Reshaping a minibinder against HxlR

The binder covers a mixed surface on HxlR, an HTH-type transcriptional activator from Bacillota. Helices supply mostly polar and positively charged side chains, and beside them lie strands and a loop with several hydrophobic ones. The 68-residue minibinder meets this surface with its first and third helices. All structures and binding effects here are computational predictions, not experimental measurements.

Target sequence: MIKYNLYHYAISIKYALFRNMVTYCILKVECDKVSLHKKGVKMIEFKGVKYNCSMELTLDVIGGKWKPIIIWHLGKKTMRFNELKRTLSSITQKMLTQQLRSLEEGGLVNRKVYTEIPLKVEYSLTDRGRSLLPILSTLCDWAIDYAKLYENDKARENK

Starting binder: PESYEEQLEKITEMQAEIEEAKDKEERRRLLEEFLKFVEEAEKSAPPEHREVFRQHAKYLRKQLKELE

A model of the two together, with the target as the first chain:
Amino acid sequence: MIKYNLYHYAISIKYALFRNMVTYCILKVECDKVSLHKKGVKMIEFKGVKYNCSMELTLDVIGGKWKPIIIWHLGKKTMRFNELKRTLSSITQKMLTQQLRSLEEGGLVNRKVYTEIPLKVEYSLTDRGRSLLPILSTLCDWAIDYAKLYENDKARENK
Amino acid sequence: PESYEEQLEKITEMQAEIEEAKDKEERRRLLEEFLKFVEEAEKSAPPEHREVFRQHAKYLRKQLKELE
């Protein structure tokens, strides 16, 4: 018959060590889950560039004022260069050229050239560029709600 | 040397500038710059692209004449 006291001590010690290791693993997983409210916190490599967070890649591809706005308008229809420039009235010509080049290099925008005189150039979304439209729509919805909450707060202050 | 695609991009930009010109003097200046660009591009163009630049130059010379 095994001495229950020694056997129970050995089991208790192993259980305590196991609990500590499981607790450590749970805390590490919970720490990583707390980091997951920052969903972009993973290292990724893209075209030889290492990103600490996938949001950094997102911003490199579509970041800044103009790229999301250009994608949004091209989601409505194919547009010519001057149409985009007029729609985005405060953009400079040089900036629009740079943004469109970047979007084309990122595989989000197609440029189609018709060799008529004067030259006709049309811009449209690729399938990949179009895949951003639901995401941008969610951002637009967020902005509408954000503005409404601000107006509601001002109305309460006046009461 | 610029690629053909880069040259078409510059043509697009210069056409946009001309469309936004404020007065006749600015329009003439921009047309002259555009013509100079197209003439240099034609000289260096491979045969398959040369006609595109030649037709643009012809168009621009007509536009300049209409301003006089």
């Amino acid at each position: 018959m095994i001495k229950y006291n020694l056997y129970h001590y050995a089991i208790s010690i192993k259980y305590a060590l196991f609990r500590n290791m499981v607790t450590y693993c749970i805390l590490k997983v919970e720490c990583d889950k707390v980091s997951l409210h920052k969903k972009g916190v993973k290292m990724i490599e893209f075209k030889g560039v290492k990103y600490n967070c996938s949001m950094e890649l997102t911003l490199d591809v579509i970041g800044g004022k103009w790229k999301p706005i250009i994608i949004w308008h091209l989601g409505k229809k194919t547009m010519r260069f001057n149409e985009l420039k007029r729609t985005l009235s405060s953009i400079t010509q040089k900036m629009l050229t740079q943004q469109l080049r970047s979007l084309e290099e990122g595989g989000l925008v197609n440029r189609k050239v018709y060799t008529e005189i004067p030259l006709k150039v049309e811009y449209s979304l690729t399938d990949r560029g179009r895949s951003l439209l639901p995401i941008l729509s969610t951002l637009c919805d967020w902005a509408i709600d954000y503005a409404k909450l601000y107006e509601n707060d001002k109305a309460r202050e006046n009461k | 040397p610029e690629s053909y695609e880069e040259q078409l991009e510059k043509i697009t930009e210069m056409q946009a500038e001309i469309e936004e010109a404020k007065d006749k003097e600015e329009r003439r200046r921009l047309l002259e710059e555009f013509l100079k660009f197209v003439e240099e591009a034609e000289k260096s163009a491979p045969p398959e692209h040369r006609e595109v630049f030649r037709q643009h130059a012809k168009y621009l010379r007509k536009q300049l004449k209409e301003l006089e």

Each variant is made from, and compared with, the best design so far, called the baseline. Substitutions are always in the binder, and every residue numbered above 80 belongs to the target.

Binder Tyr59, in helix 3, rests against the target's loop residues Ile117 and Pro118. Is the Y59W variant predicted to bind worse than the baseline?

Result: No, it is about equivalent, and the baseline stays. Tryptophan covers the same residues, while His56 gains a hydrogen bond to the Leu119 backbone. The larger ring seems to fit without adding much.

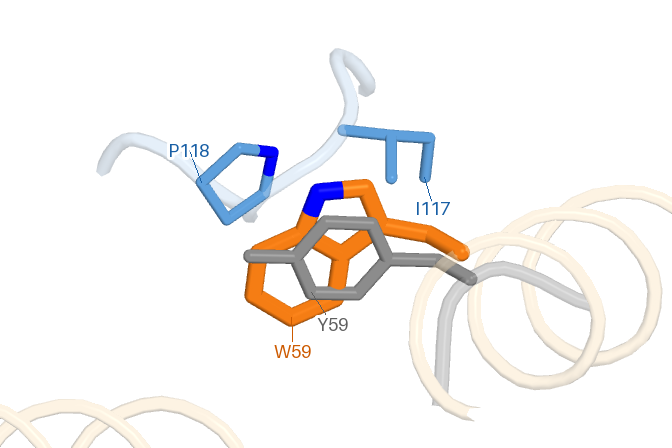
Y59W beside Ile117 and Pro118, with the old side chain gray, the new one orange and target residues blue. Dashes in these pictures mark polar contacts in a single prediction; some don't hold up in repeat predictions, and the text doesn't count them.

In helix 1, Glu9 forms a salt bridge with the target's Arg101, and Gln15 lies against Pro118 and Leu119, hydrogen bonding to the latter's backbone. Is the E9K, Q15Y variant worth pursuing for binding?

Result: No, it is predicted to bind far worse, and no reliable complex emerges. Lysine may repel Arg101 and tyrosine may crowd the loop, but their effects cannot be separated.

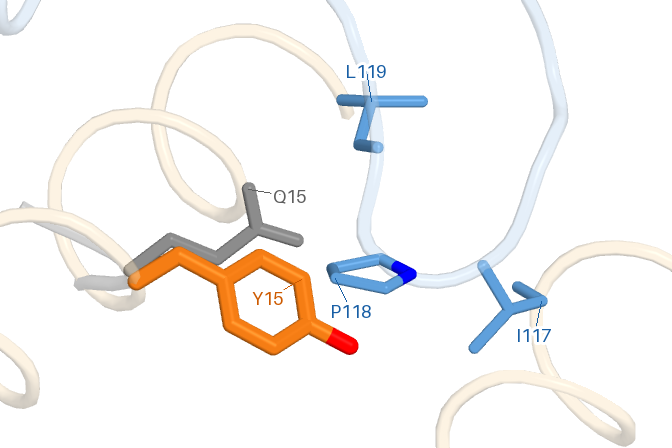
Q15Y near Ile117, Pro118 and Leu119, with the variant laid onto the earlier design's pose.

His56, in helix 3, contacts the target's Ile117 and Leu119. Which word fits the H56I variant's predicted binding: stronger or weaker?

Result: Weaker, by a wide margin, with no dependable placement on the target. Although its neighbors are hydrophobic, branched isoleucine may fit them less well than a flat ring.

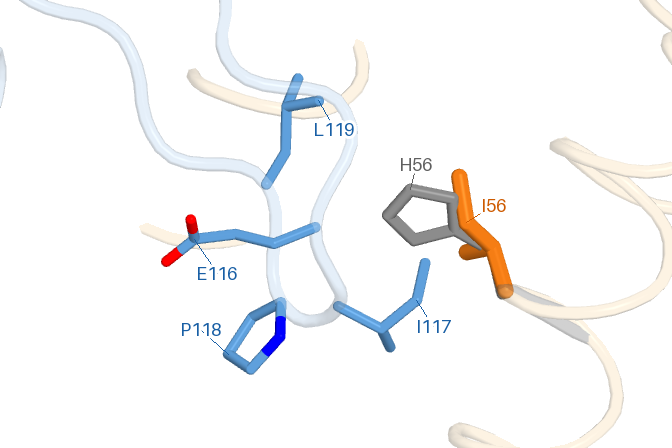
H56I near Glu116, Ile117, Pro118 and Leu119, with the variant laid onto the earlier design's pose.

Glu5, in helix 1, forms a salt bridge with the target's Arg111, while Val52, in helix 3, only grazes Thr115 and Ile117. Where does the prediction put E5S with V52Y: stronger binder, weaker binder or no change?

Result: A much stronger binder, and both substitutions enter the baseline. Ser5 hydrogen bonds to Arg111. Tyr52 lies along Thr115, Glu116 and Ile117 and hydrogen bonds to the Glu116 backbone, though Gln55 loses contact with Ile117 and His56 with Leu119. Tyrosine plausibly fills space that valine leaves empty, but this variant cannot apportion the credit.

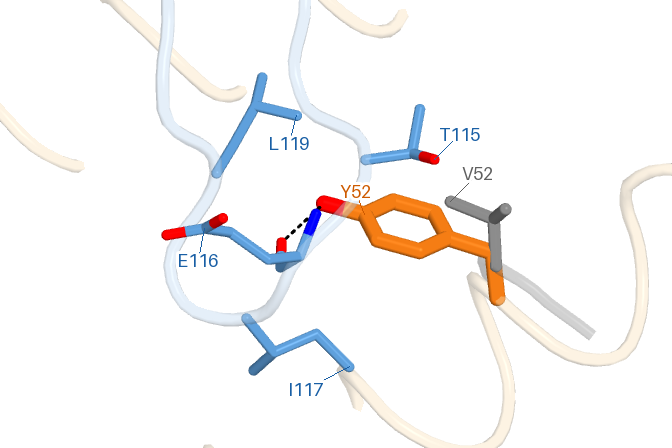
V52Y beside Thr115, Glu116, Ile117 and Leu119.

Tyr52 now lines that stretch of loop, and Tyr59 meets Ile117 and Pro118. If Y52D and Y59F were the only differences from the baseline, would predicted binding remain the same?

Result: No, it would fall sharply, so neither is kept. Phe59 retains the tyrosine's contacts, but Asp52 merely brushes Ile117, and Gln15 slips off Pro118. Position 52 is the likelier cause, since aspartate is short and brings negative charge near Glu116.

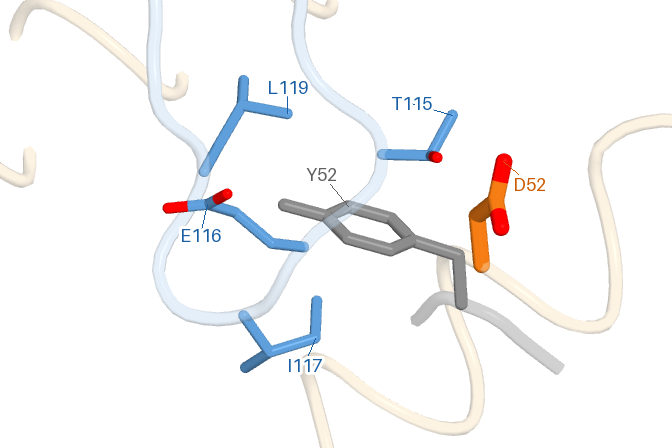
Y52D beside Thr115, Glu116, Ile117 and Leu119.

Gln15 and Tyr59 both touch the target's Pro118, with Gln15 also holding Leu119 and Tyr59 covering Ile117. Is the Q15I, Y59A variant expected to bind worse than the baseline?

Result: Yes, far worse, and its position on the target is uncertain. Isoleucine's side chain cannot hydrogen bond, and alanine removes a ring from the loop. Either loss could be responsible.

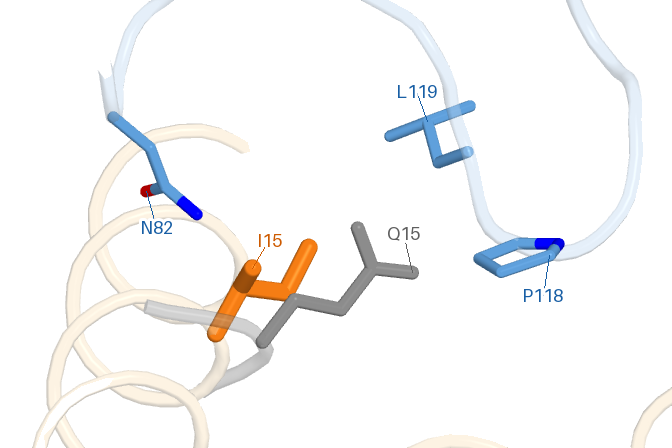
Q15I near Asn82, Pro118 and Leu119, with the variant laid onto the earlier design's pose.

Ile11, in helix 1, leans on the target's Leu119, and Tyr59 still sits against Ile117 and Pro118. Is the I11R, Y59W variant worth pursuing?

Result: Not for binding, which is predicted to be about unchanged, so the baseline stays. Trp59 keeps the loop contacts, while Arg11 hardly reaches Leu119. Gln15 loses its hydrogen bond and its Pro118 contact, but Leu8, Glu9 and Ala16 pick up contacts that may compensate.

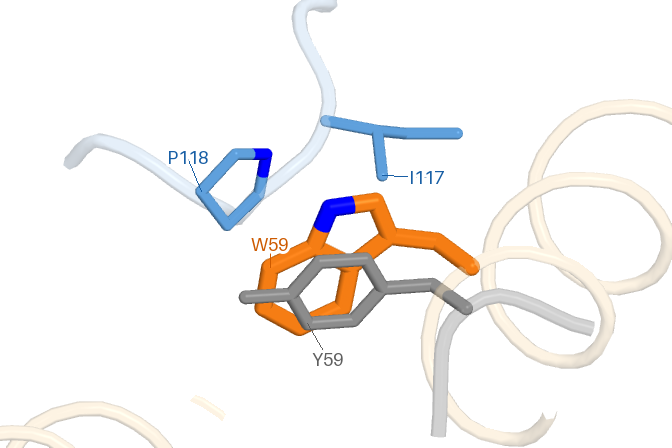
Y59W beside Ile117 and Pro118.

Thr12, in helix 1, touches the target's Phe81. Is the T12L variant's modelled binding stronger or weaker?

Result: Stronger, and T12L joins the baseline. Leucine reaches Leu119 and Val121 as well as Phe81, and a larger nonpolar side chain probably fills this hydrophobic patch better. Nearby, Ala16 and Glu20 gain contacts with Gln93, while Glu13 loses a backbone hydrogen bond to it.

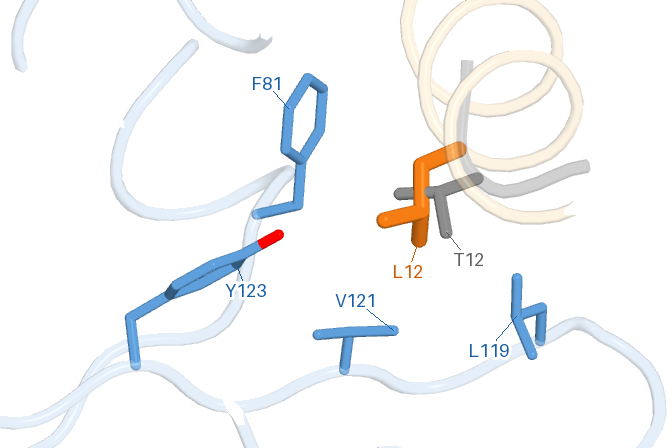
T12L among Phe81, Leu119, Val121 and Tyr123.

Leu12 now occupies that patch, a helical turn from Gln15 and its hold on Pro118 and Leu119. Which predicted bin takes L12P with Q15E: stronger binder, weaker binder or no change?

Result: A much weaker binder, with no trustworthy bound arrangement. Proline lacks the backbone NH that a helix needs and may distort helix 1, though the glutamate could also contribute.

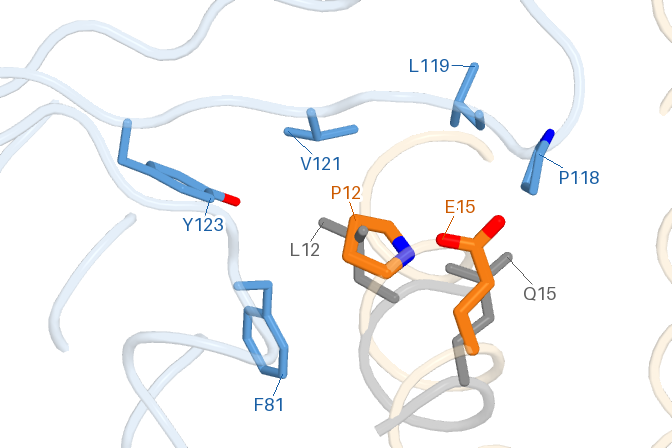
L12P and Q15E near Phe81, Pro118, Leu119, Val121 and Tyr123.

Gln15 contacts Pro118 and Leu119 and bonds to the loop backbone, while Tyr59 covers Ile117 and Pro118. With Q15E and Y59F as the only differences, would computed binding remain the same?

Result: No, it would decrease, and the baseline stands. Phe59 preserves its contacts. Glu15 keeps a hydrogen bond to the Leu119 backbone but no longer nestles against Pro118 and Leu119. A charge may suit this nonpolar spot poorly, although the missing hydroxyl at 59 could matter too.

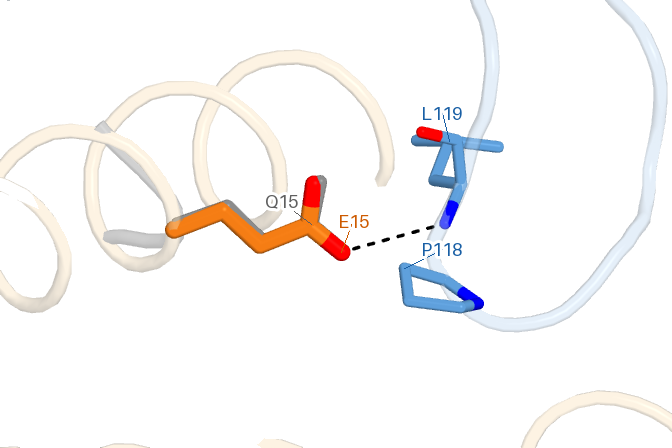
Q15E beside Pro118 and Leu119.

Glu9 touches the target's Thr97 and pairs with Arg101, while His56 contacts Ile117. Is the E9D, H56Y variant predicted to bind worse than the baseline?

Result: No, it is better, and both substitutions are carried forward. Asp9 keeps the old contacts and adds a salt bridge to Arg111. Tyr56 reaches Pro118 as well as Ile117, and Ser5 and Glu13 gain contacts with Arg101 and Lys94, respectively. A better-placed charge, a broader ring or both may account for the gain.

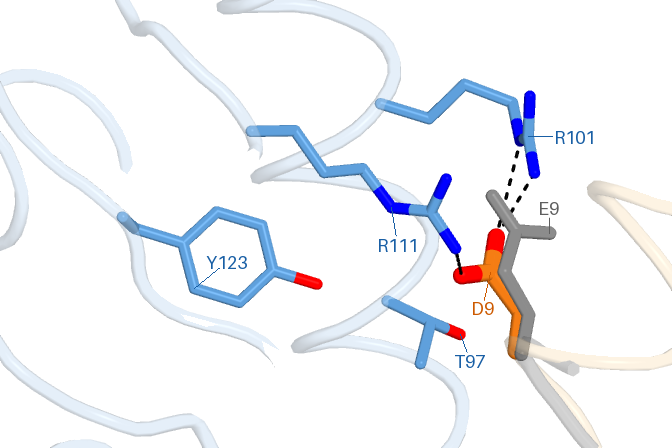
E9D among Thr97, Arg101, Arg111 and Tyr123.

Ser5 hydrogen bonds to the target's Arg101 and Arg111, whereas Pro46, in a binder loop, has no lasting target contact. Is the S5D, P46K variant worth pursuing?

Result: Not for binding, which is expected to stay about level, so neither is adopted. Asp5 forms a salt bridge with Arg111 but retains only the backbone hydrogen bond to Arg101, perhaps an even trade. Lys46 stays clear of the target.

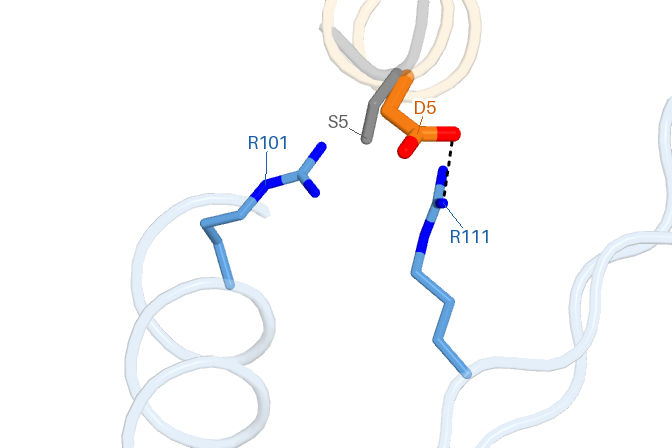
S5D beside Arg101 and Arg111.

Glu13, in helix 1, stretches across the target's Gln93, Lys94 and Thr97 and hydrogen bonds to the threonine. Tyr52 lines Thr115 through Ile117. Which word fits predicted binding for E13D with Y52N: stronger or weaker?

Result: Far weaker, and the baseline stays. Asp13 hydrogen bonds to Thr97 and Gln93 but loses glutamate's broader contact, and Asn52 only skims Ile117. Glu19 and Glu20 also lose their links to Arg86 and Gln93, respectively. Both new side chains may simply be too short.

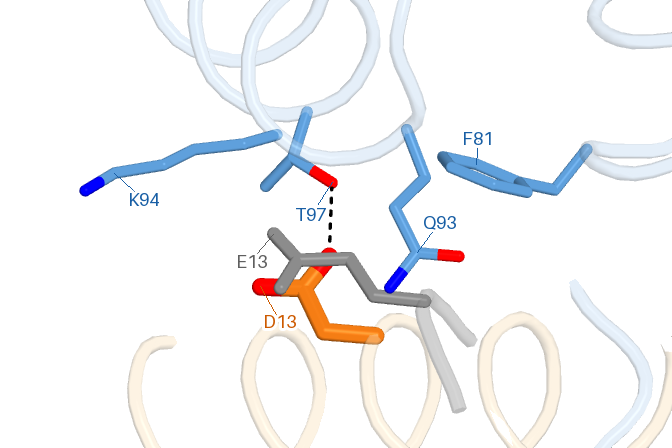
E13D near Phe81, Gln93, Lys94 and Thr97.

In helix 1, Tyr4 lightly touches the target's Thr115, and Glu17 rests against Gln93. Does the prediction sort Y4L with E17N as a stronger binder, a weaker binder or no change?

Result: A weaker binder, so it is set aside. Leu4 makes no persistent contact, and Asn17 trades packing against Gln93 for a hydrogen bond. These modest shifts do not clearly explain the decline.

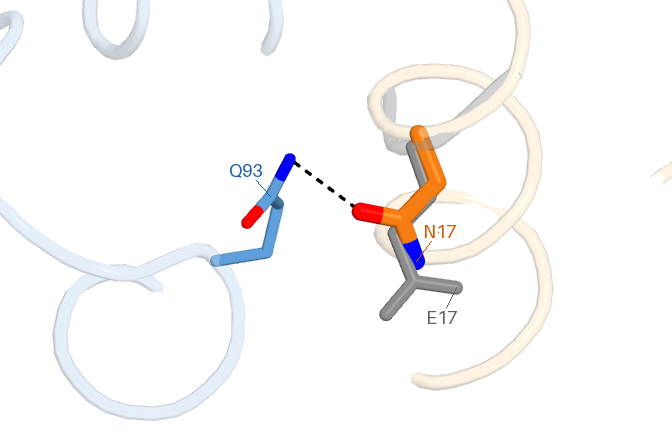
E17N beside Gln93.

Glu13 spans Gln93, Lys94 and Thr97, while Glu20, further along helix 1, pairs with the target's Lys85 and hydrogen bonds to Gln93. If E13D and E20D were the only differences, would modelled binding remain the same?

Result: No, it would drop steeply, and neither is kept. Asp13 retains only the Thr97 hydrogen bond, and Asp20 only the Lys85 salt bridge. Charge is conserved, so lost reach is the likely problem, at either position or both.

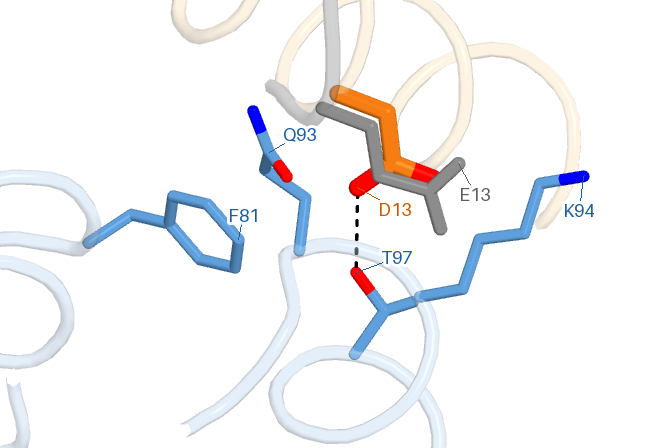
E13D near Phe81, Gln93, Lys94 and Thr97.

Glu19, in helix 1, hydrogen bonds to the target's Asn82 and forms a salt bridge with Arg86. Is the E19S variant predicted to bind worse than the baseline?

Result: No, it is roughly equivalent, and Glu19 stays. Serine gives up both interactions and just grazes Asn82. Perhaps water competes for these polar groups, leaving their pairing worth little.

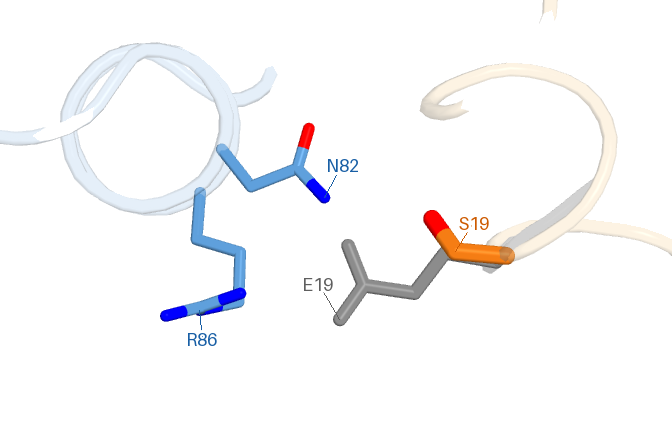
E19S beside Asn82 and Arg86.

Leu8, in helix 1, contacts the target's Val113 and Leu119, and Tyr56 covers Ile117 and Pro118. Is the L8I, Y56E variant worth pursuing for binding?

Result: No, it is expected to bind far worse and is dropped. Ile8 keeps leucine's contacts and adds Arg111, but Glu56 loses Pro118, and Gln15 lets go of Pro118 and Leu119. Replacing a ring with a charge beside the nonpolar loop residues is the likelier cause, though it is not isolated.

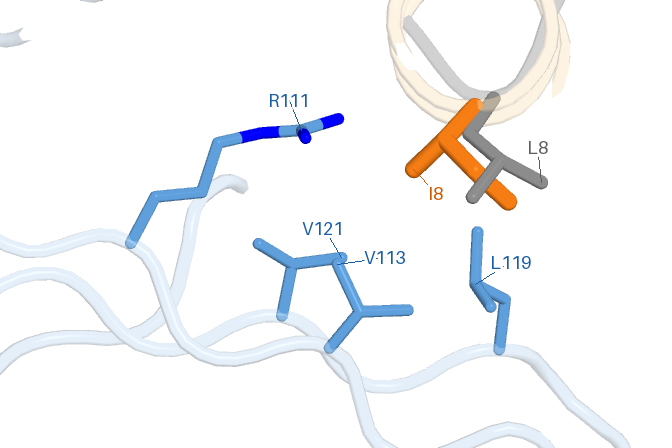
L8I among Arg111, Val113, Leu119 and Val121.

Tyr52 lies along the target's Thr115, Glu116 and Ile117, bonding to the Glu116 backbone. Is the Y52L variant's predicted binding stronger or weaker?

Result: Weaker, so tyrosine stays. Leucine touches only Ile117, and Tyr56's new interactions with Leu119 do not make up the difference. This lone substitution suggests that hydrophobicity is not enough here, and that tyrosine's reach, its hydrogen bond or both matter.

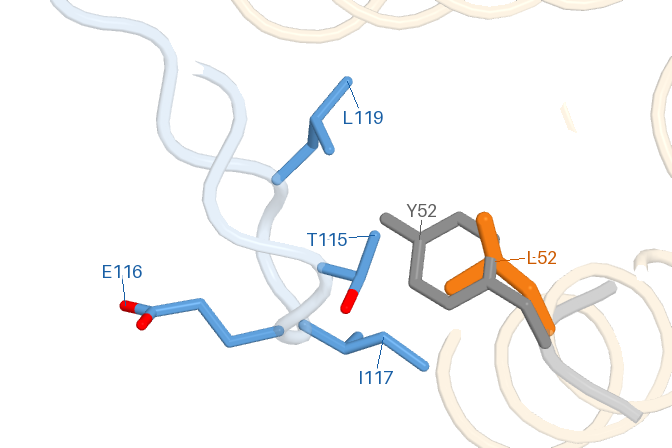
Y52L beside Thr115, Glu116, Ile117 and Leu119.

The best design overall carries E5S, E9D, T12L, V52Y and H56Y. It is predicted to bind far better than the start, with a confidently modelled interface.

Final binder: PESYSEQLDKILEMQAEIEEAKDKEERRRLLEEFLKFVEEAEKSAPPEHREYFRQYAKYLRKQLKELE

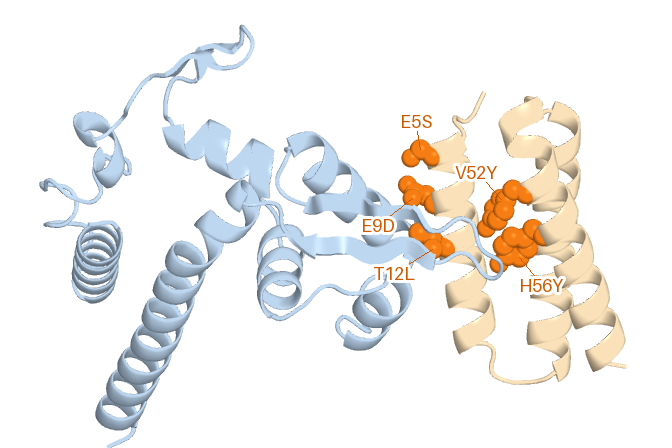
The whole final complex, with the target pale blue, the binder pale orange and side chains that differ from the start as orange spheres.

The predictions favor a binder that covers the target's loop with rings from helix 3: tyrosine at 52, tyrosine or histidine at 56, and tyrosine or tryptophan at 59. From helix 1, they favor leucine at 12 against Phe81, Leu119 and Val121, with neutral Gln15 beside the loop. Support is most direct at 12, 52 and 56, where single substitutions shift the outcome.

On the polar side, the predictions favor an acid at 9, with aspartate reaching both Arg101 and Arg111, and long glutamates at 13 and 20, though this evidence comes from paired substitutions. Positions 5, 11, 19 and 46 appear more tolerant. They argue against isoleucine at 56 and leucine at 52 and, less directly, against short polar residues at 52, acids at 15 or 56, lysine at 9, alanine at 59 and proline within helix 1.